Biochemist: Which surface of the target does this binder cover?

Structural biologist: A largely helical face of a phage tail assembly protein from Brevibacterium, with a hydrophobic patch bordered by polar side chains and an acidic loop. All the structures and binding effects here are predicted from computer models of the interface, not measured.

Biochemist: The target sequence is MTQEKTLMKLSDAQAAADKKYAPLGVELDDRTVVLRTPIRLSREERTKLQEATKAEETEDPLDTIQSAFRIVIADKDDAEALIAAIGDDLGVALEIFNNFTAEVQLGEASSSEN

The starting design, a 71-residue minibinder, is SREMVDMLARQLRVFKNGLSGVDFYLIKQLTGGNPEKYERVKALAYRFIGADEEEQREIARQIQRIADEPN

In silico complex, binder last:
């Protein structure tokens, strides 16, 4: 069997992207909050994310994280629920923030793991 | 720590339009609040954003070395 070009349906590419760039689910007591990876956002949403995380040096890092969550979480009620559940705990916020971007860097990160 | 340098580098690659509040926080943690080390790492982080992959790896190593210096 040679590597002949196969026909790919758009739906097959969408399913592959869903698996490869899976969102991060954060389970709360009453719901699961879904954070989309930056590569799955629209161009407009990616631009807003970049602008919302751009900060003055004195910005509280929690404010940066909350701004990002409000963009990457499609349901605004879910975003506020997650933000409220985290409260002031920067450690938890950082853990979630770090994990939802992990898949974006797979190519570069995997090559440097040795 | 190595984990913090890796986190900073990942964040700079994802958010390429400047430093975020998370980036400033990581720089402060990496430098132990030492103002001289802080300014050196901050300057490297701004260079990282505009750098190609090879220079980014070199900058990450420089950041790690500064973080490892005695305060």

Each trial makes swaps in the baseline, the best binder so far. Is the Q11R variant predicted to lose affinity for the target?

Structural biologist: Yes, predicted affinity is lost. Gln11, in the binder's first helix, rests against target Phe97 and hydrogen-bonds to target Thr101. With arginine, the binder cannot be placed reliably. A longer, charged side chain may fit poorly beside that aromatic ring.

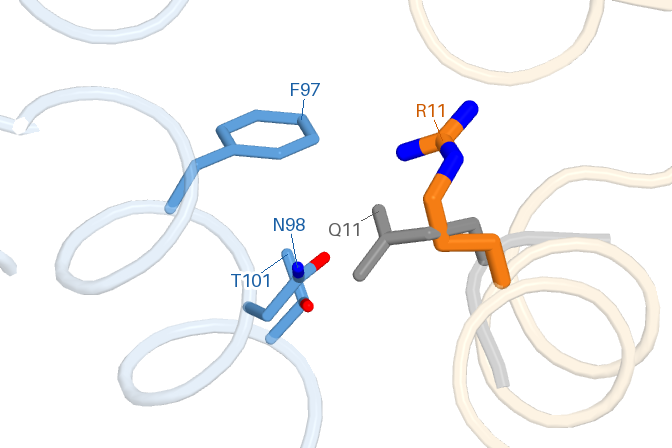
The Q11R swap, with the old side chain in gray, the new one in orange, and target Phe97, Asn98 and Thr101 in blue. Only one of the repeated predictions is pictured each time, with dashes for its possible hydrogen bonds; only those that persist from model to model count as bonds in the text.

Biochemist: Is the variant with R13Y and K16R expected to bind less well than the baseline?

Structural biologist: No, about as well, so the baseline stays. In the binder's first helix, position 13 trades a salt bridge with target Glu108 for packing against target Val104, while Val14 loses touch with target Thr101. These changes may offset each other. Neither lysine nor arginine at binder loop position 16 makes a lasting contact.

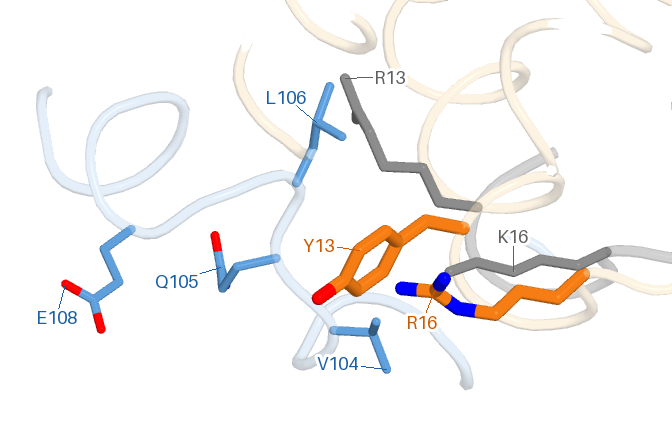
R13Y and K16R, with target Val104, Gln105, Leu106 and Glu108.

Biochemist: Do R10K and G21V together hurt binding in the model?

Structural biologist: Yes, they hurt predicted binding badly. Binder Arg10 hydrogen-bonds to target Asn98, and the backbone of Gly21, starting the binder's second helix, bonds to target Thr64. The variant has no dependable pose. Valine might crowd a close backbone approach, but either swap could be responsible.

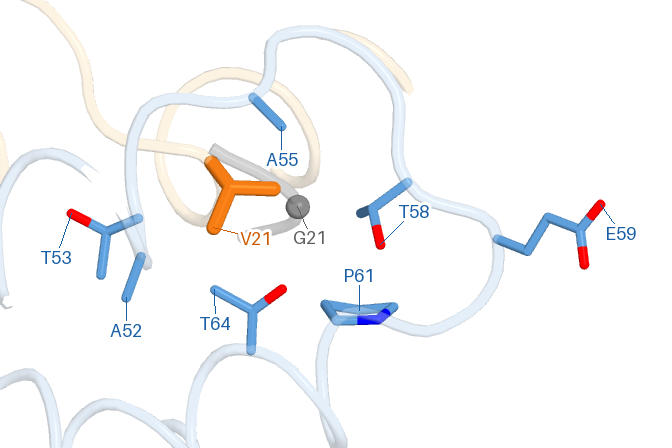
G21V, with target Thr53, Ala55, Pro61 and Thr64.

Biochemist: Any predicted binding penalty from F24W?

Structural biologist: None; it's a predicted bonus, and F24W enters the baseline. In the binder's second helix, tryptophan lies against target Glu56 and Glu57 as phenylalanine does, and adds a hydrogen bond to the backbone of target Ala55. Its ring NH, which phenylalanine lacks, plausibly explains the gain. Elsewhere, binder Asn17 loses its bond to target Gln50, and target Glu57 loses both its packing with binder Lys42 and a like-charge approach from binder Glu39.

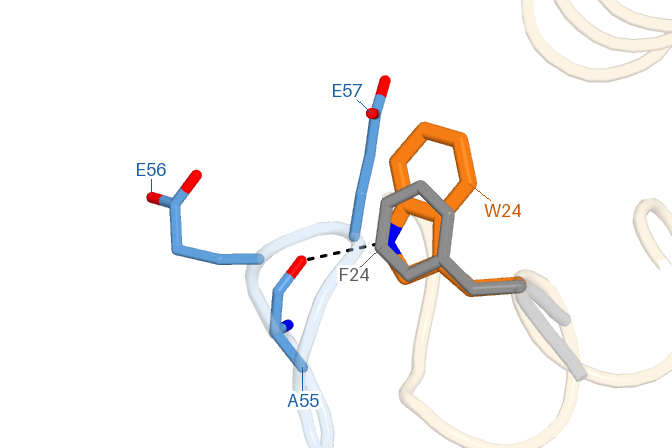
F24W, with target Ala55, Glu56 and Glu57.

Biochemist: Do V14A and L19F improve complementarity at the interface?

Structural biologist: No, predicted binding worsens sharply. Binder Val14 touches target Pro38 and Thr101, while Leu19 in the binder's loop pairs backbone to backbone with target Ala55. No convincing arrangement emerges for the variant. Alanine could give up packing, or phenylalanine could distort the loop.

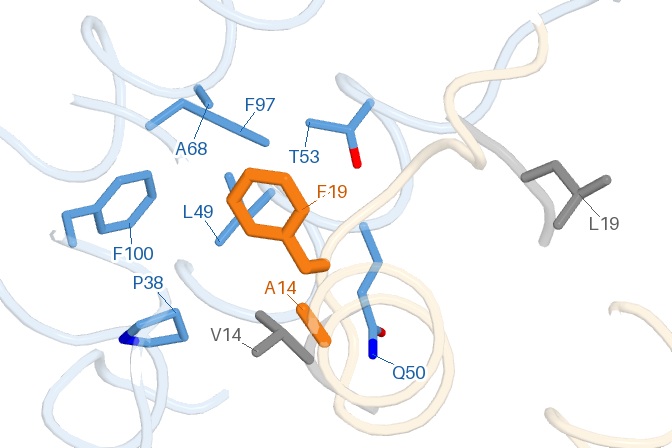
V14A and L19F laid onto the earlier design's pose, with target Pro38, Leu49, Thr53 and Phe97.

Biochemist: Would the K42G variant be preferred over the baseline for engaging the target?

Structural biologist: No, the baseline is predicted to bind far better. Lys42, in the binder's third helix, forms a salt bridge with target Glu57 that glycine cannot replace. Binder Trp24 also stops packing against target Glu56, though binder Asn17 gains a backbone bond to target Lys54. Both the lost charge and glycine's tendency to loosen helices may contribute.

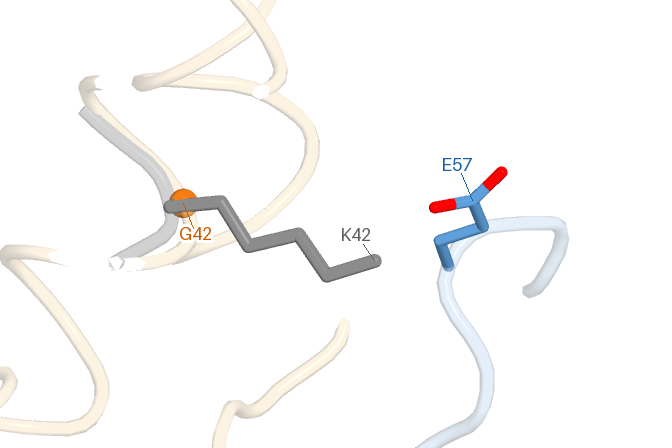
K42G, with target Glu57.

Biochemist: Does the K16P variant lose predicted affinity?

Structural biologist: No, it gains affinity in the model, and K16P is carried forward. Binder Lys16 only grazes target Gln50, and proline has no persistent contact. The one addition, binder Glu3 near target Glu95, brings like charges together, so the contacts don't explain the gain. Proline may stiffen the loop in a useful shape.

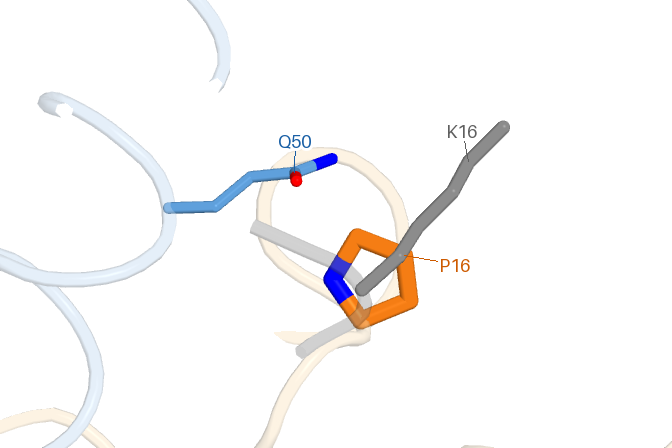
K16P, with target Gln50.

Biochemist: Does the G21I variant bind less well than the baseline in the model?

Structural biologist: Yes, predicted binding is far weaker. Binder Gly21 offers its backbone to target Thr64, whereas isoleucine leaves the binding pose unresolved. This single swap suggests there is no room for a branched side chain, which could also account for the earlier variant containing G21V.

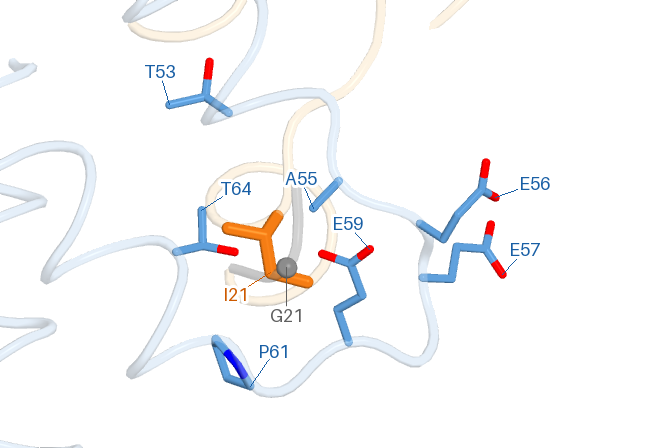
G21I, with target Thr53, Ala55, Pro61 and Thr64.

Biochemist: Is G18Y expected to hurt binding?

Structural biologist: Yes, it hurts predicted binding severely. Gly18, in the binder's loop, just brushes target Thr53 and Lys54. Tyrosine packs against both and target Gln50, and hydrogen-bonds to Thr53, whose backbone switches partners from binder Ser20 to Gly21. The added contacts don't explain the loss; perhaps the loop needs a backbone shape that glycine adopts more easily.

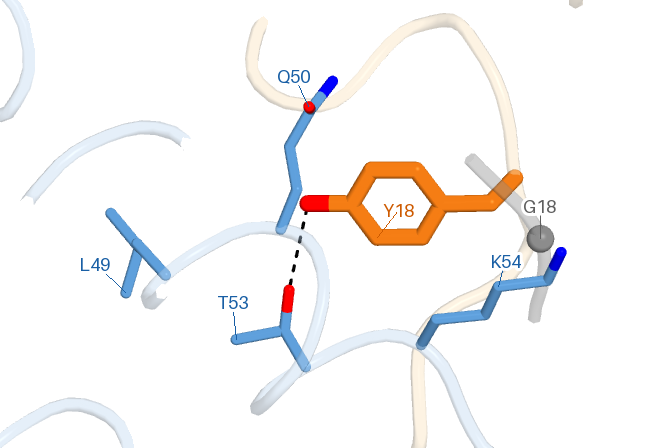
G18Y, with target Leu49, Gln50, Thr53 and Lys54.

Biochemist: Any computed binding penalty from F15K with V22L?

Structural biologist: Yes, a large predicted penalty. Phe15, in the binder's loop, sits against target Leu49, Thr53, Phe97 and Thr101. Val22, in its second helix, meets target Thr64, Ile65, Leu94 and Phe97. The variant's placement is too uncertain to give contacts. Putting lysine's charge into this hydrophobic patch is a likely cost, though leucine's bulk may matter too.

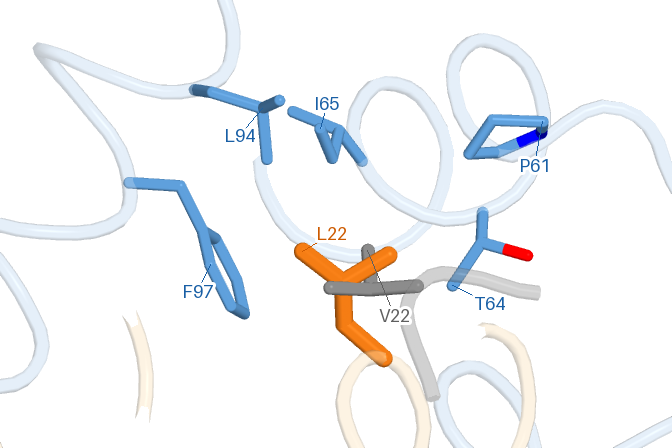
V22L, with target Pro61, Thr64, Ile65, Leu94 and Phe97.

Biochemist: Do Q11N and Y25W improve complementarity with the target?

Structural biologist: Yes, predicted binding improves greatly, and both join the baseline. Binder Asn11 only skims target Phe97 and Thr101, giving up glutamine's hydrogen bond. Trp25, in the binder's second helix, covers target Pro61, Leu90 and Leu94, as tyrosine does. Binder Arg10 gains a hydrogen bond to target Thr101 and packing with target Gln105; binder Val14 reaches target Val104, while binder Phe15 leaves Thr101. The shorter asparagine may let the first helix settle, or tryptophan may suit the nonpolar patch better, but neither swap can take the credit alone.

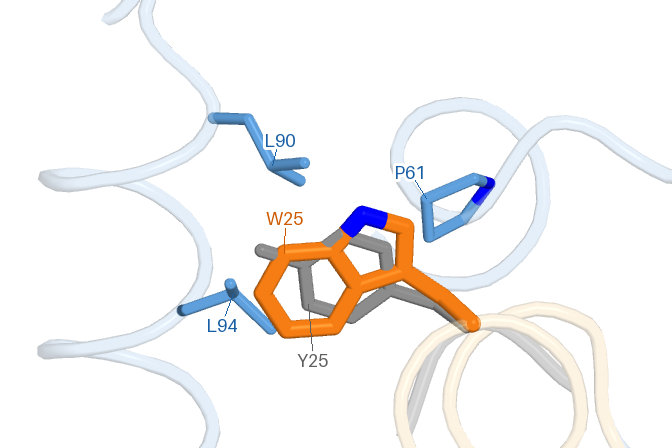
Y25W, with target Pro61, Leu90 and Leu94.

Biochemist: Would a variant with R10E and F15V be preferred over that baseline?

Structural biologist: No, the baseline binds far better in the model. Binder Arg10 hydrogen-bonds to target Asn98 and Thr101, and binder Phe15 lies against target Leu49, Thr53 and Phe97. The variant finds no reliable pose. Glutamate shortens the reach and reverses the charge, while valine removes the ring; either could undo the fit.

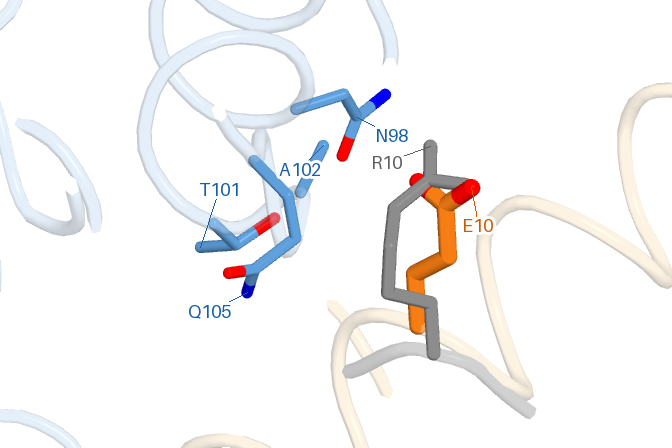
R10E, with target Asn98, Thr101, Ala102 and Gln105.

Biochemist: Is the variant with M7F and W25F predicted to lose affinity?

Structural biologist: No, predicted affinity is preserved, and the baseline stays. In the binder's first helix, Phe7 keeps methionine's contacts with target Leu94 and Asn98 and adds target Phe97. Binder Phe25 covers the same residues as tryptophan, although binder Val22 loses target Pro61. The smaller ring seems sufficient in this combination.

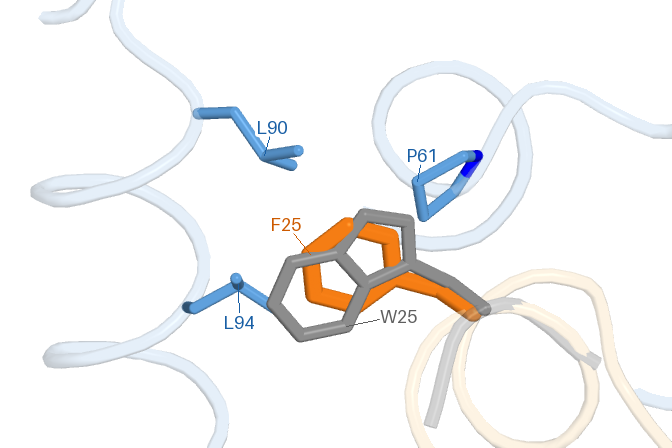
W25F, with target Pro61, Leu90 and Leu94.

Biochemist: Is the V22I variant expected to bind less well than the baseline?

Structural biologist: Yes, less well in the prediction. Binder Val22 nestles among target Pro61, Thr64, Ile65, Leu94 and Phe97. Isoleucine is larger, yet loses Pro61 and Leu94. That suggests a snug site where even one extra carbon disturbs the packing.

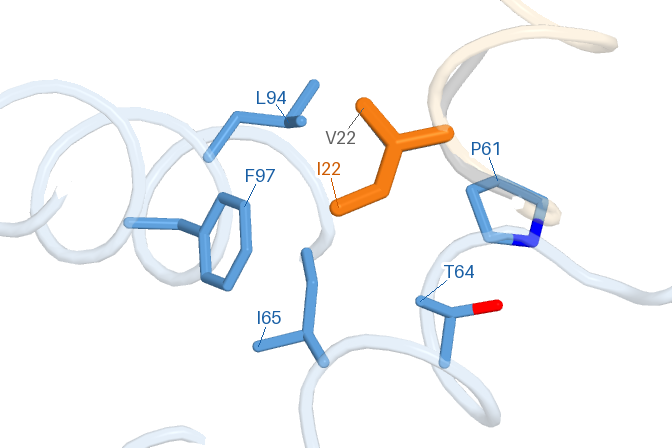
V22I, with target Pro61, Thr64, Ile65, Leu94 and Phe97.

Biochemist: Do E3A and R13K hurt modelled binding?

Structural biologist: No, it is predicted to be essentially unchanged, so neither is kept. In the binder's first helix, position 3 has no stable contact before or after, and position 13 only brushes target Gln105 either way. Binder Phe15 regains target Thr101. Both swapped positions appear peripheral.

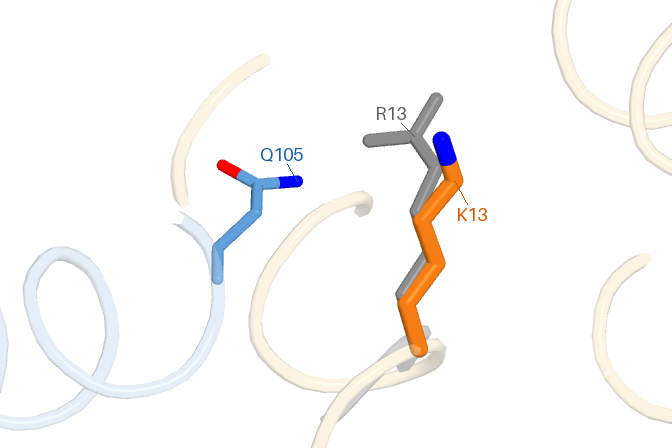
R13K, with target Gln105.

Biochemist: Any predicted binding penalty from M7F alone?

Structural biologist: None is predicted, and no bonus either, so binder Met7 stays. Phenylalanine trades target Leu94 for Phe97 while keeping Asn98. Binder Arg10 gains a bond to the backbone of target Asn98, and binder Val22 loses target Pro61. Either hydrophobic side chain seems to serve.

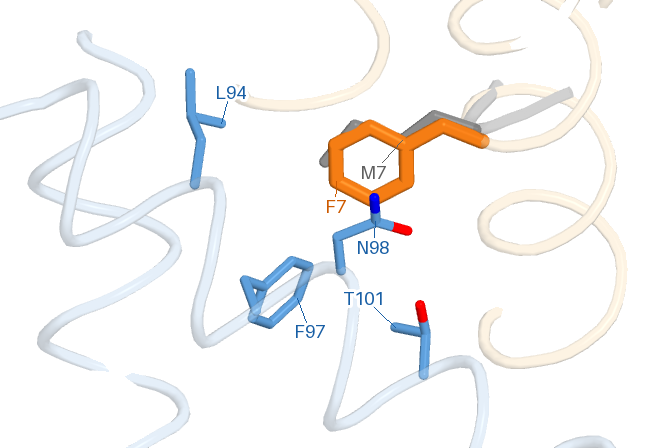
M7F, with target Leu94, Phe97, Asn98 and Thr101.

Biochemist: Does K28F improve complementarity at the interface?

Structural biologist: No, computed binding becomes much worse. Lys28, in the binder's second helix, hydrogen-bonds to the backbone of target Glu57, while phenylalanine finds no steady partner. Binder Ser20 and Trp24 also lose bonds to the target backbone at Thr53 and Glu56, respectively, and binder Val22 loses target Pro61. Lysine probably helps hold the acidic loop in a way a nonpolar ring cannot.

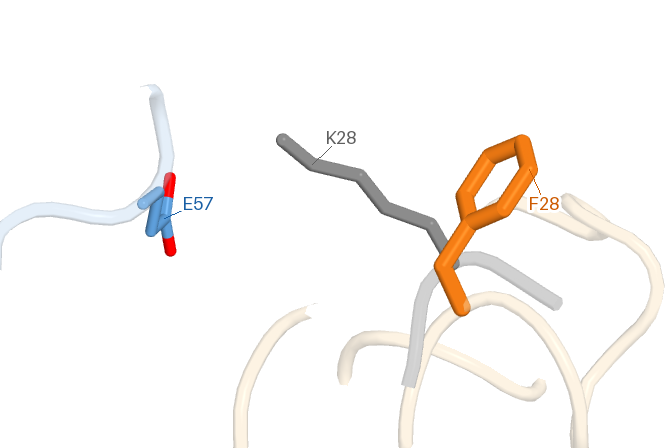
K28F, with target Glu57.

Biochemist: Would the variant with R13E and W25F be preferred over the baseline?

Structural biologist: No; neither is predicted to bind better, so the baseline stands. Binder Glu13 hydrogen-bonds to target Gln105, which arginine hardly reaches, and binder Phe25 retains target Pro61, Leu90 and Leu94. Phenylalanine is again tolerated, which suggests that tryptophan's size alone doesn't explain the gain from Q11N with Y25W.

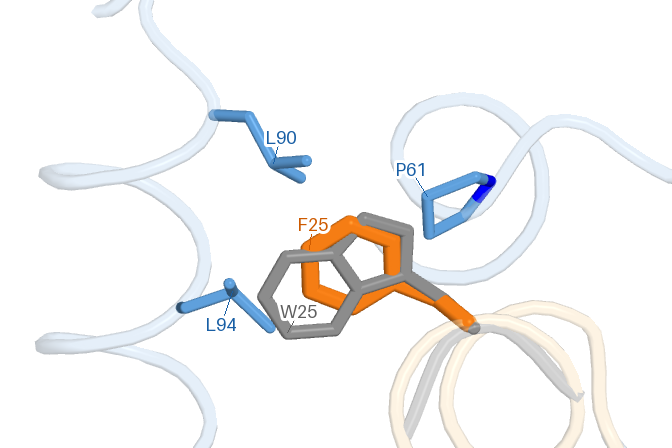
W25F, with target Pro61, Leu90 and Leu94.

Biochemist: Which design comes out best overall?

Structural biologist: The one carrying Q11N, K16P, F24W and Y25W. It is predicted to bind far better than the starting design, and its interface is modelled with confidence. Its sequence is SREMVDMLARNLRVFPNGLSGVDWWLIKQLTGGNPEKYERVKALAYRFIGADEEEQREIARQIQRIADEPN

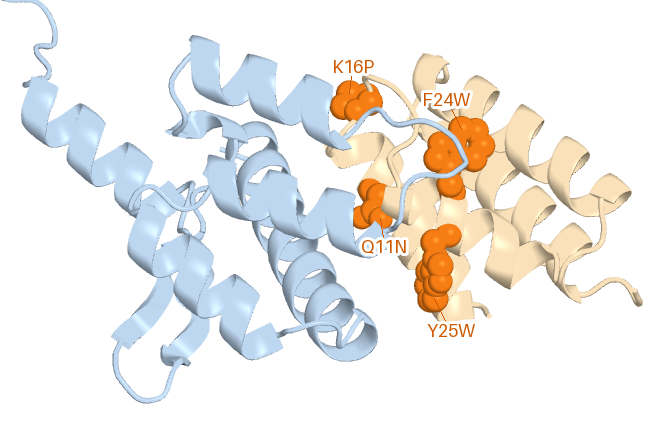
The whole final complex, with the target in pale blue, the binder in pale orange and the side chains that differ from the start as orange spheres.

Biochemist: So what does this target want from a binder?

Structural biologist: The predictions favor closely fitted nonpolar side chains at the center. Binder Phe15 and Val22 share target Phe97, and valine is preferred to isoleucine at 22. At binder position 25, either tryptophan or phenylalanine can cover target Pro61, Leu90 and Leu94. Along the binder's first helix, methionine or phenylalanine serves at 7, Val14 supplies packing, and Arg10 bonds to target Asn98 and Thr101. The case for keeping Arg10, Val14 and Phe15 rests on contacts and paired swaps only.

At the target's acidic loop, the predictions favor hydrogen-bond donors and positive charge: binder Trp24 for the backbone of target Ala55 and Glu56, and binder Lys28, Tyr38 and Lys42 around target Glu57. The binder's own loop pairs with the target backbone through Leu19 and Ser20, and fares best with proline at 16 and glycine at 18 and at the helix start, 21.

Binder positions 3 and 13 appear tolerant. The predictions argue against arginine at 11, bulky replacements for either glycine, and removing the lysines at 28 and 42.